Reading a nanobody interface, mutation by mutation

The target is a putative gamma-glutamylcyclotransferase from Methylohalomonas lacus. The site is a patch of helices and loops where charged side chains mix with aromatic and aliphatic ones, and the binder is a 113-residue nanobody. All structures and binding outcomes here are computed estimates, and none has been measured.

Target sequence: MSRYGVFVYGTLLDADLRCEVCGRSVPAAPARLPDYRRYRLRNLPYPGIVAEPGAEVVGQLLDVDARTLAALDRYEDSCYERRLLEVDSEAGRQRAYVYVIPQARRHLIDPRDWDLDRWRRWARRRG

Starting nanobody: QVQLVESGGGLVQPGRSLRLSCAASGYDISGVPLAWYRQAPGKQRELVASIIVESFAFYADSVKGRFTISRDNGKNTVYLQMNSLKPEDTAVYYCNVKRIDYWGQGTQVTVSS

Predicted structure:
Amino acid sequence: MSRYGVFVYGTLLDADLRCEVCGRSVPAAPARLPDYRRYRLRNLPYPGIVAEPGAEVVGQLLDVDARTLAALDRYEDSCYERRLLEVDSEAGRQRAYVYVIPQARRHLIDPRDWDLDRWRRWARRRG
Amino acid sequence: QVQLVESGGGLVQPGRSLRLSCAASGYDISGVPLAWYRQAPGKQRELVASIIVESFAFYADSVKGRFTISRDNGKNTVYLQMNSLKPEDTAVYYCNVKRIDYWGQGTQVTVSS
Repeated sequence: MSRYGVFVYGTLLDADLRCEVCGRSVPAAPARLPDYRRYRLRNLPYPGIVAEPGAEVVGQLLDVDARTLAALDRYEDSCYERRLLEVDSEAGRQRAYVYVIPQARRHLIDPRDWDLDRWRRWARRRG
Repeated sequence: QVQLVESGGGLVQPGRSLRLSCAASGYDISGVPLAWYRQAPGKQRELVASIIVESFAFYADSVKGRFTISRDNGKNTVYLQMNSLKPEDTAVYYCNVKRIDYWGQGTQVTVSS
């Protein structure tokens, strides 16, 4: 079975949402993505990351199968581009898929920091 | 061909309710985040509500507690239940499929006495 690394830094840091999107609990570990920075997106409740030399994004590295990767692709907004990038974790440097805001879409960035706890206050479980 | 068709709009008095529907064809909406936006005359479109997969929804502060987004994947349809309508809710309402950034043509909601 093929396994893939996916680095998450936004709404999917919430374990309950991640489980719902993936359809199952997935292994996750702390990780960092160098040379990117996380921002809010204009008029959207979720963030984006853009290339920014010297910056760093703190997040988690997921270990998923092909079915789960496809579910993540369906979940993510069309404004993102999935790239294969090197991330740092306790286990060392490894390649992982990351959903980023490409250069052509930098106009979507709101240059304020995004906050998971603020998102959690907005998002409601329906039951 | 992807097609999104909004319906259920109309003219209603303040305090009343409407239920909007958006039927999708040519694209399976299961597992894809969906949203309702609205645009009042002379204003930019604004996000009203979005539904992620099943349990998680987001609402604009101005409609929280009054509007409910839901989906029926078997009918390939997303809904917006709008209760306690106010004149400020007057707008054209659009559904949107986030993954493909596709929009319907909209349905007019007018709230006036």

Numbering runs sequentially along each chain rather than following an antibody scheme. Mutations are always in the nanobody, and each trial is compared with the parent, the best design so far.

1. Problem: In CDR1, Asp28 makes a backbone hydrogen bond to target Arg74, while CDR2's Ile52 rests on target Leu17 and Tyr75. Does Asp28Thr with Ile52Leu qualify as an improvement? Solution: It qualifies; predicted binding goes up, and this becomes the parent. Thr28 has no steady contact, and Leu52 keeps both partners. Leucine may fit this hydrophobic patch better, but neither mutation can take sole credit.

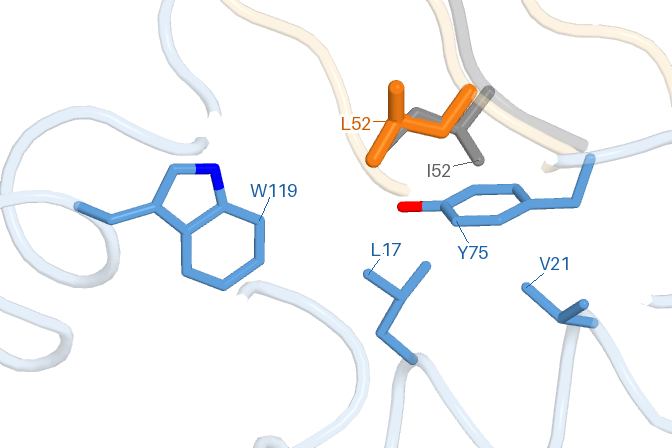
Ile52Leu near target Leu17, Val21, Tyr75 and Trp119, with the old side chain gray, the new one orange and target residues blue. Each close-up shows one of several predicted models, with close polar atoms joined by dashes; a bond that most other predictions lack is treated as absent in the text.

2. Problem: In CDR2, Val53 touches target Val21, and Ser55 hydrogen-bonds to target Glu20 and the Arg126 backbone. Should we expect Val53Ile with Ser55Arg to help? Solution: No, expect a decline. Ile53 adds contacts with Glu20 and Tyr75, and Arg55 forms a salt bridge with Glu20. These may not make up for losing serine's compact hydrogen bond.

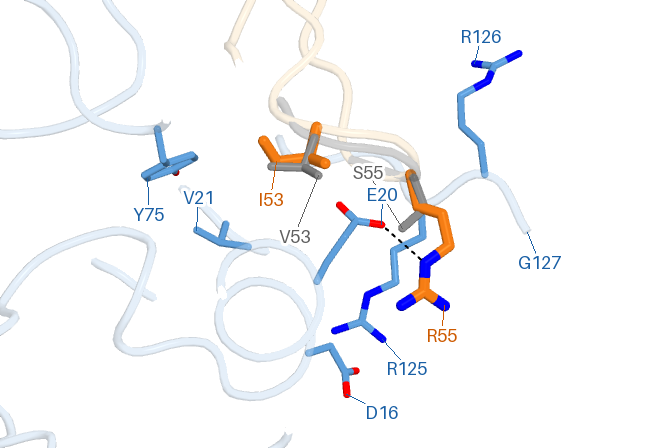
Ser55Arg and Val53Ile near target Glu20, Val21, Tyr75 and Arg126.

3. Problem: Asp101 in CDR3 only grazes target Ser78. What is the call on Asp101Pro: keep, cut or indifferent? Solution: Cut; predicted binding worsens sharply. Pro101 is equally peripheral, while binder Leu47 gains target Trp122 and binder Leu52 loses target Tyr75. The local contacts don't explain the drop, though proline may distort the loop.

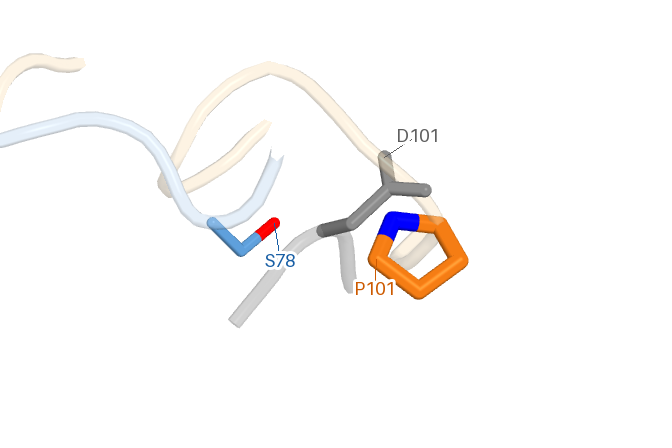
Asp101Pro beside target Ser78.

4. Problem: CDR1's Ser30 brushes target Arg74, and CDR3's Arg99 lies against it while hydrogen-bonding to the target's Asp73 backbone. What follows from Ser30Ile with Arg99Phe? Solution: Essentially unaltered predicted binding, so the parent stays. Ile30's backbone bonds to Arg74, Phe99 settles on target Leu44, Pro45 and Tyr46, and binder Lys98 changes backbone partners. One set of contacts seems to replace another of similar worth.

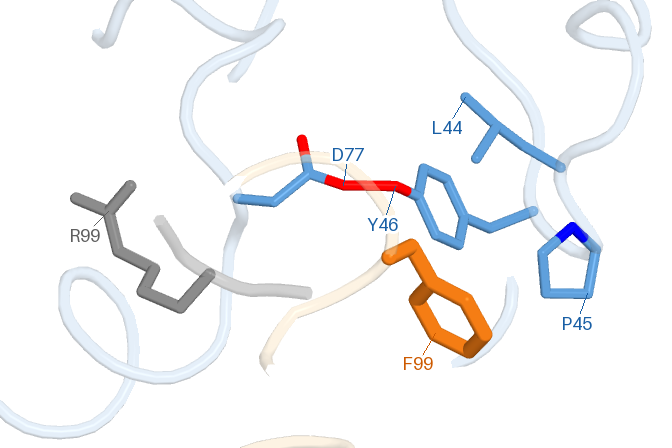
Arg99Phe near target Leu44, Pro45, Tyr46 and Asp77, with the old binder laid onto the new pose.

5. Problem: Val53 touches target Val21, and Glu54 bonds to target Glu20 through its backbone. What is the verdict on Val53Thr with Glu54Ser? Solution: Favourable; predicted binding rises, and both are carried forward. Each new hydroxyl hydrogen-bonds to Glu20, and binder framework residues Arg45 and Leu47 gain bonds to target Asn43. The pair plausibly helps by offering donors to a carboxylate while removing a like charge beside it.

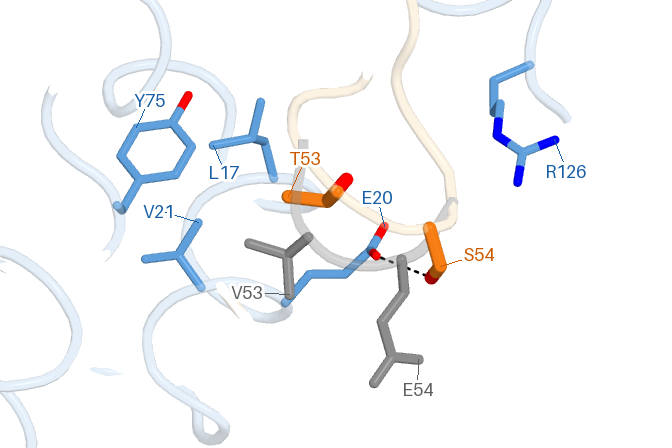
Val53Thr and Glu54Ser near target Leu17, Glu20, Val21 and Arg126.

6. Problem: Pro33 in CDR1 rests on target Tyr75. Lys98 in CDR3 lies against target Asp77 and makes backbone bonds to Ser78. Do we lose affinity with Pro33Leu and Lys98His? Solution: Yes, predicted affinity falls steeply. The complex cannot be modelled reliably, so there are no new contacts to interpret, and either mutation could be responsible.

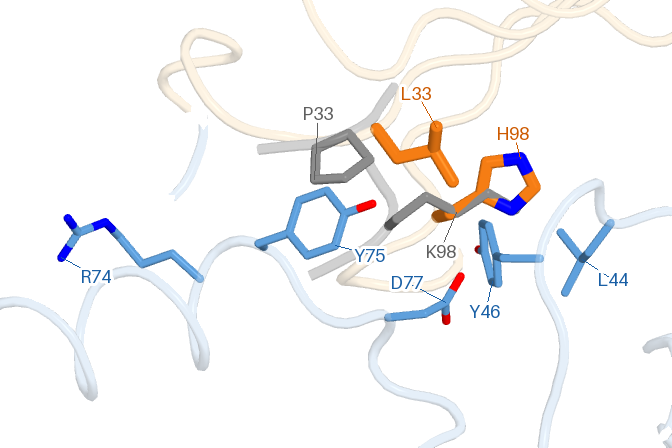
Lys98His and Pro33Leu with target Tyr46, Arg74, Tyr75 and Asp77.

7. Problem: Leu52 now sits on target Tyr46 and Trp119, and Ser55 hydrogen-bonds to target Glu20. Does Leu52Glu with Ser55His qualify as a gain? Solution: It doesn't; predicted binding goes far down. His55 keeps the Glu20 bonds, but Glu52 scarcely reaches target Tyr46 and Tyr75. A carboxylate probably suits this hydrophobic patch poorly, though histidine's bulk may also contribute.

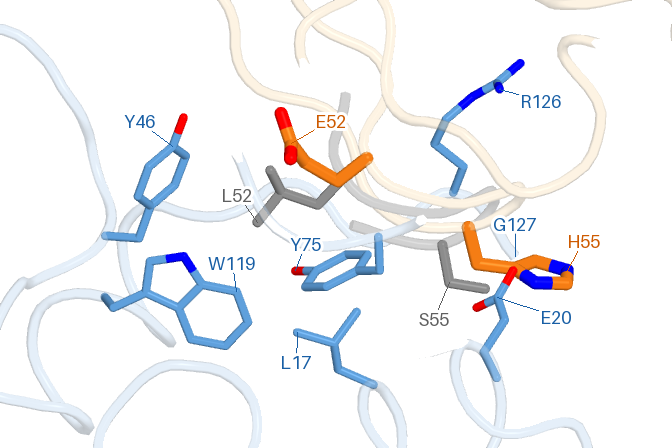
Ser55His and Leu52Glu near target Glu20, Tyr46, Tyr75 and Trp119.

8. Problem: Ser54 hydrogen-bonds to target Glu20 and Arg126, while Asp101 skims target Ser78. Should Ser54Asp with Asp101Thr improve the binder? Solution: No, expect a large decline. Asp54 loses the Glu20 bond, and Thr101 stays marginal. Repulsion from Glu20 is plausible, but both trials that replace Asp101 fare badly, so the blame remains unassigned.

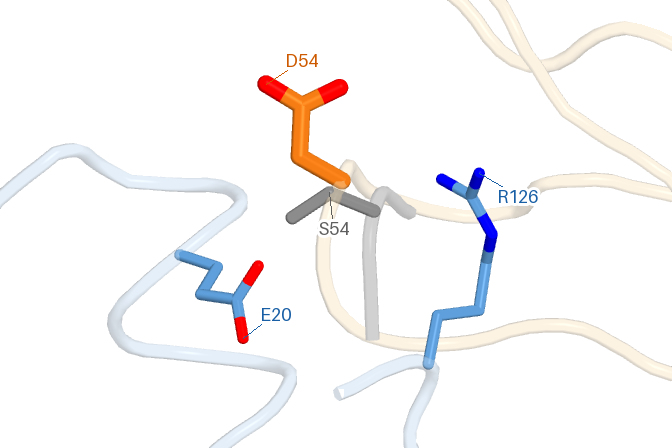
Ser54Asp beside target Glu20 and Arg126.

9. Problem: CDR1's Val32 leans on target Arg74, and Leu52 on target Tyr46 and Trp119. Keep, cut or indifferent for Val32Ala with Leu52Ile? Solution: Cut; predicted binding is much worse. Ala32 still touches Arg74, but Ile52 shifts to target Tyr75, and the framework bonds to target Asn43 disappear. Branching at 52, lost bulk at 32, or both may alter how the nanobody sits.

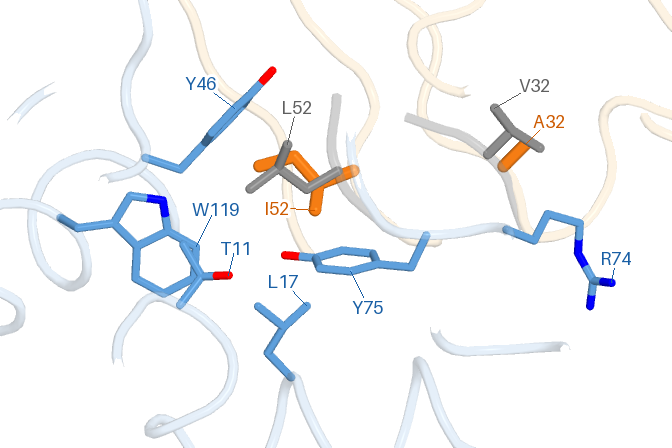
Leu52Ile and Val32Ala near target Tyr46, Arg74, Tyr75 and Trp119.

10. Problem: Ser55 bonds to target Glu20 through both backbone and side chain. What is the consequence of Ser55Arg alone? Solution: Reduced predicted binding. Arg55 keeps the backbone bond, loses the side-chain one and brings its positive charge close to target Arg125. Together with trial 2, this suggests that a small hydroxyl serves better here than a long cation.

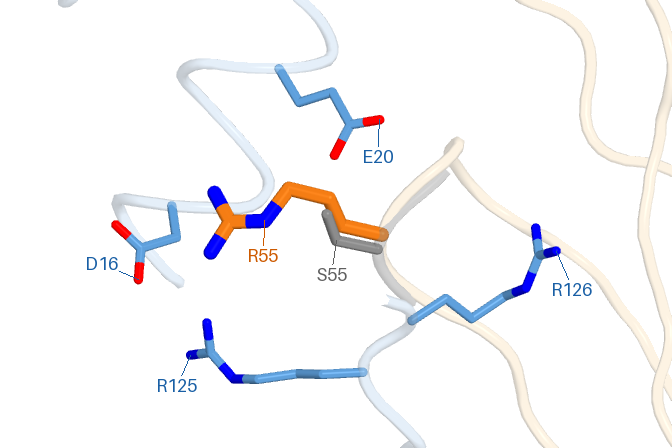
Ser55Arg near target Asp16, Glu20, Arg125 and Arg126.

11. Problem: In CDR2, Ala57 touches target Arg126, and Phe58 spans target Pro45, Trp119, Trp122 and Ala123. What verdict goes to Ala57Trp with Phe58Ile? Solution: Strongly unfavourable; predicted binding drops. Trp57 adds a backbone bond to target Arg124, but Ile58 loses Trp119 and binder Leu52 loses target Tyr46. Removing the flat ring or crowding its neighbour may loosen the packing.

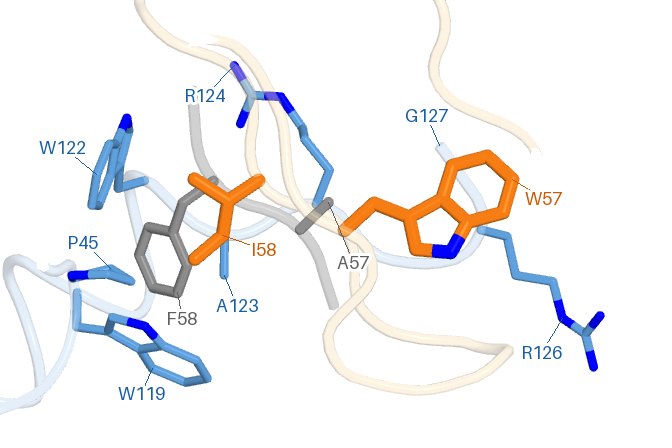
Phe58Ile and Ala57Trp near target Pro45, Trp119, Trp122 and Arg126.

12. Problem: Pro33 contacts only target Tyr75. If we make Pro33Ile, do we lose affinity? Solution: No, we are predicted to gain it, and this becomes the parent. Ile33 reaches both Tyr75 and target Tyr46, while binder Leu52 trades Tyr46 for target Thr11. Isoleucine likely fills the space by the two rings better. Leucine here came paired with Lys98His, so its own effect is unknown.

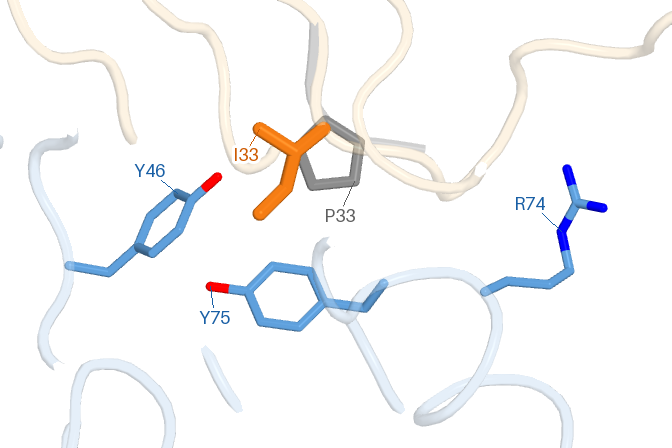
Pro33Ile near target Tyr46, Arg74 and Tyr75.

13. Problem: Ser54 makes backbone bonds to target Glu20 and Arg125, plus a side-chain bond to Glu20. Does Ser54Thr qualify as an improvement? Solution: It doesn't; predicted binding is flat, and serine stays. Thr54 retains only the backbone bond to Glu20, which suggests the other two add little.

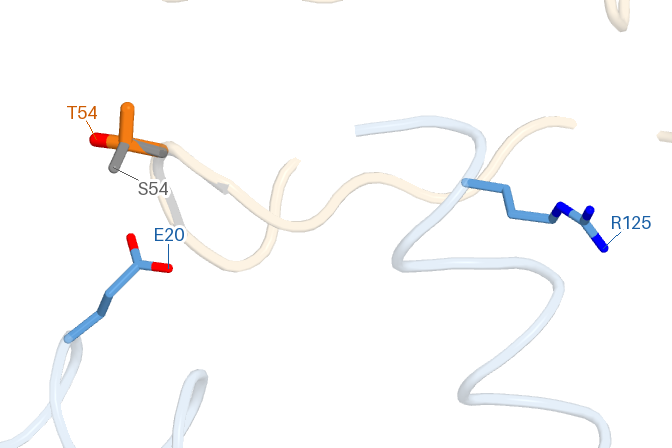
Ser54Thr beside target Glu20 and Arg125.

14. Problem: Val32 now just brushes target Arg74, while Arg99 lies against target Asp73 and Arg74 and bonds to the Asp73 backbone. Should we expect a gain from Val32Asp with Arg99Lys? Solution: No, expect a decline. Lys99 keeps that bond and Asp32 forms a salt bridge with Arg74, but binder Ser30 loses its bond to that arginine. The new charge pair may cost more in desolvation and loop geometry than it returns.

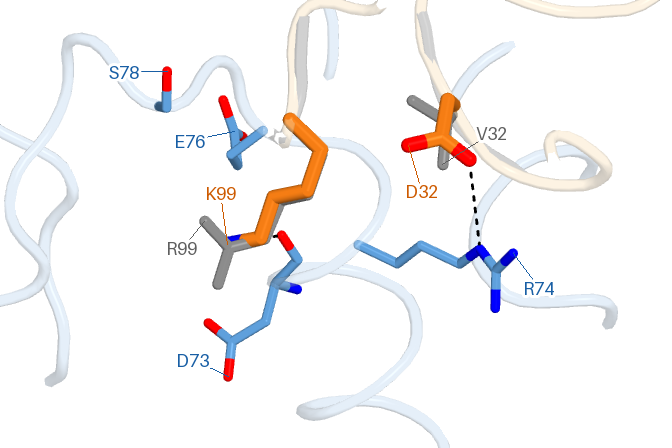
Arg99Lys and Val32Asp near target Asp73, Arg74, Glu76 and Ser78.

15. Problem: Ser30's backbone bonds to target Arg74, and Leu52 nestles against target Thr11, Leu17 and Trp119. What is the call on Ser30Tyr with Leu52Arg? Solution: Cut; predicted binding worsens greatly. Tyr30 hardly meets Arg74, and Arg52 lies on target Leu17, Tyr46 and Tyr75. Binder Thr28 loses its Arg74 bond, and Ser54 and Ser55 each lose one to target Glu20. These bulkier residues may displace both loops.

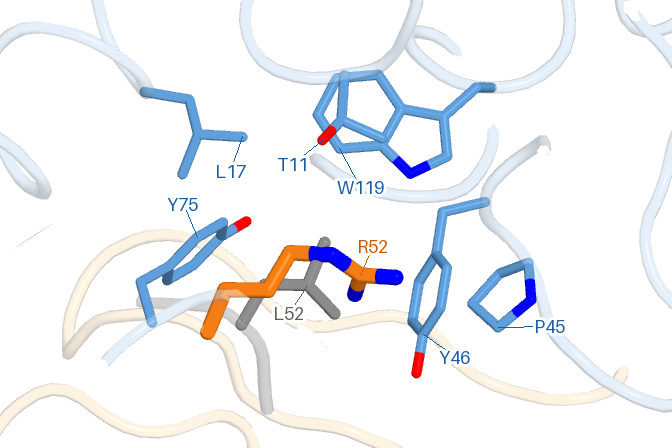
Leu52Arg among target Thr11, Leu17, Tyr46, Tyr75 and Trp119.

16. Problem: Phe58 rests on target Pro45, and Lys98 holds target Asp77 and Ser78. How does Phe58Tyr with Lys98Gly affect binding? Solution: Greatly reduced predicted binding. Tyr58 keeps Pro45 and adds target Trp122, whereas Gly98 almost lets go of both partners. Losing this CDR3 anchor is the likelier cause, though neither mutation is tested alone.

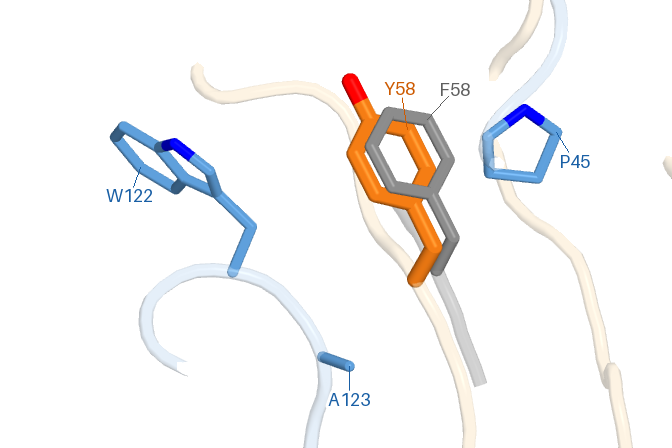
Phe58Tyr near target Pro45, Trp122 and Ala123.

17. Problem: Ser54 bonds to target Glu20 and Arg125, and CDR3's Ile100 grazes target Ser78. What is the verdict on Ser54Arg with Ile100Asp? Solution: Neutral; predicted binding is flat, and neither is kept. Arg54 preserves the backbone bond to Glu20, and Asp100 remains peripheral. As in trial 13, serine's side-chain bond looks dispensable.

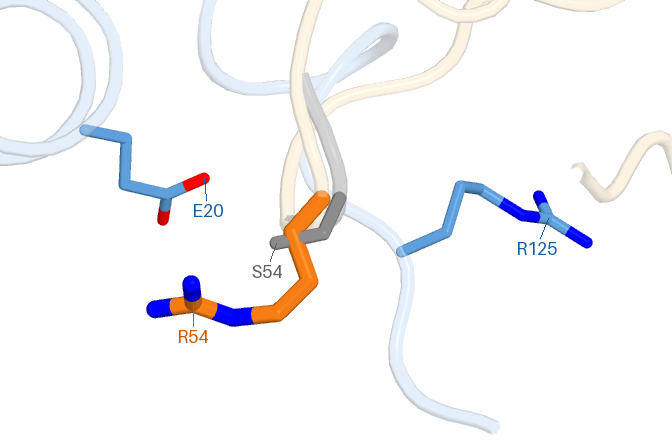
Ser54Arg beside target Glu20 and Arg125.

18. Problem: Arg99 lies against target Asp73 and Arg74 and bonds to the Asp73 backbone. Do we lose affinity with Arg99Lys alone? Solution: No, predicted affinity holds, and without a gain the parent stays. Lysine, another long cation, reproduces these contacts. That points to Val32Asp as the likely liability in trial 14.

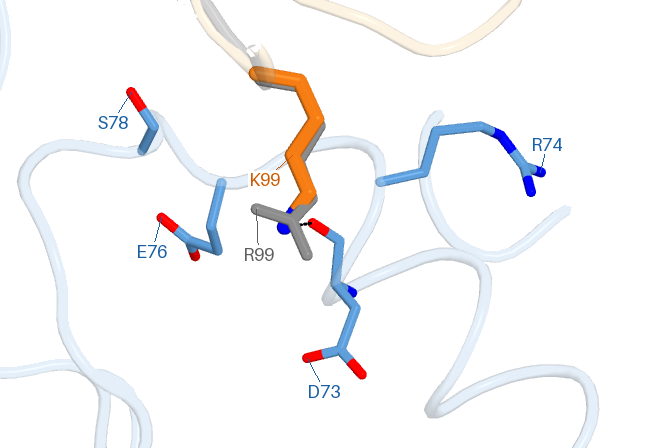
Arg99Lys near target Asp73, Arg74, Glu76 and Ser78.

The best design is the one from trial 12, carrying Asp28Thr, Pro33Ile, Ile52Leu, Val53Thr and Glu54Ser. Its interface is modelled confidently, and its predicted binding is far better than the starting nanobody's.

Final nanobody: QVQLVESGGGLVQPGRSLRLSCAASGYTISGVILAWYRQAPGKQRELVASILTSSFAFYADSVKGRFTISRDNGKNTVYLQMNSLKPEDTAVYYCNVKRIDYWGQGTQVTVSS

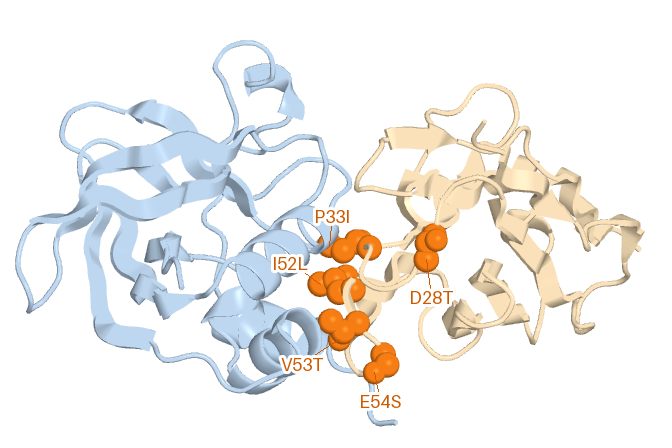
The whole final complex, with the target pale blue, the binder pale orange and side chains that differ from the start as orange spheres.

So what does this target want? The predictions favor a hydrophobic centre, with binder Ile33 against target Tyr46 and Tyr75, and binder Leu52 against target Thr11, Leu17 and Trp119. Beside it, they favor small hydroxyl residues at binder positions 53 to 55 around target Glu20, although 54 also tolerates threonine and, in one paired trial, arginine.

Several retained binder residues complete the modelled interface. Phe56 spreads over target Leu17, Trp119 and their neighbours, Phe58 covers Pro45, and the framework bonds to Asn43. The backbones of Thr28 and Ser30 hold target Arg74, and Lys98 anchors Asp77 and Ser78. Arginine and lysine serve equally at 99.

The clearest things to avoid, on these predictions, are arginine at 55 and proline at 101. Paired trials also argue, less directly, against a charge at 52, an acid at 32 or 54, and replacing Lys98. An added salt bridge is not enough on its own: the variants that gain one at 32 or 55 are both predicted to bind worse.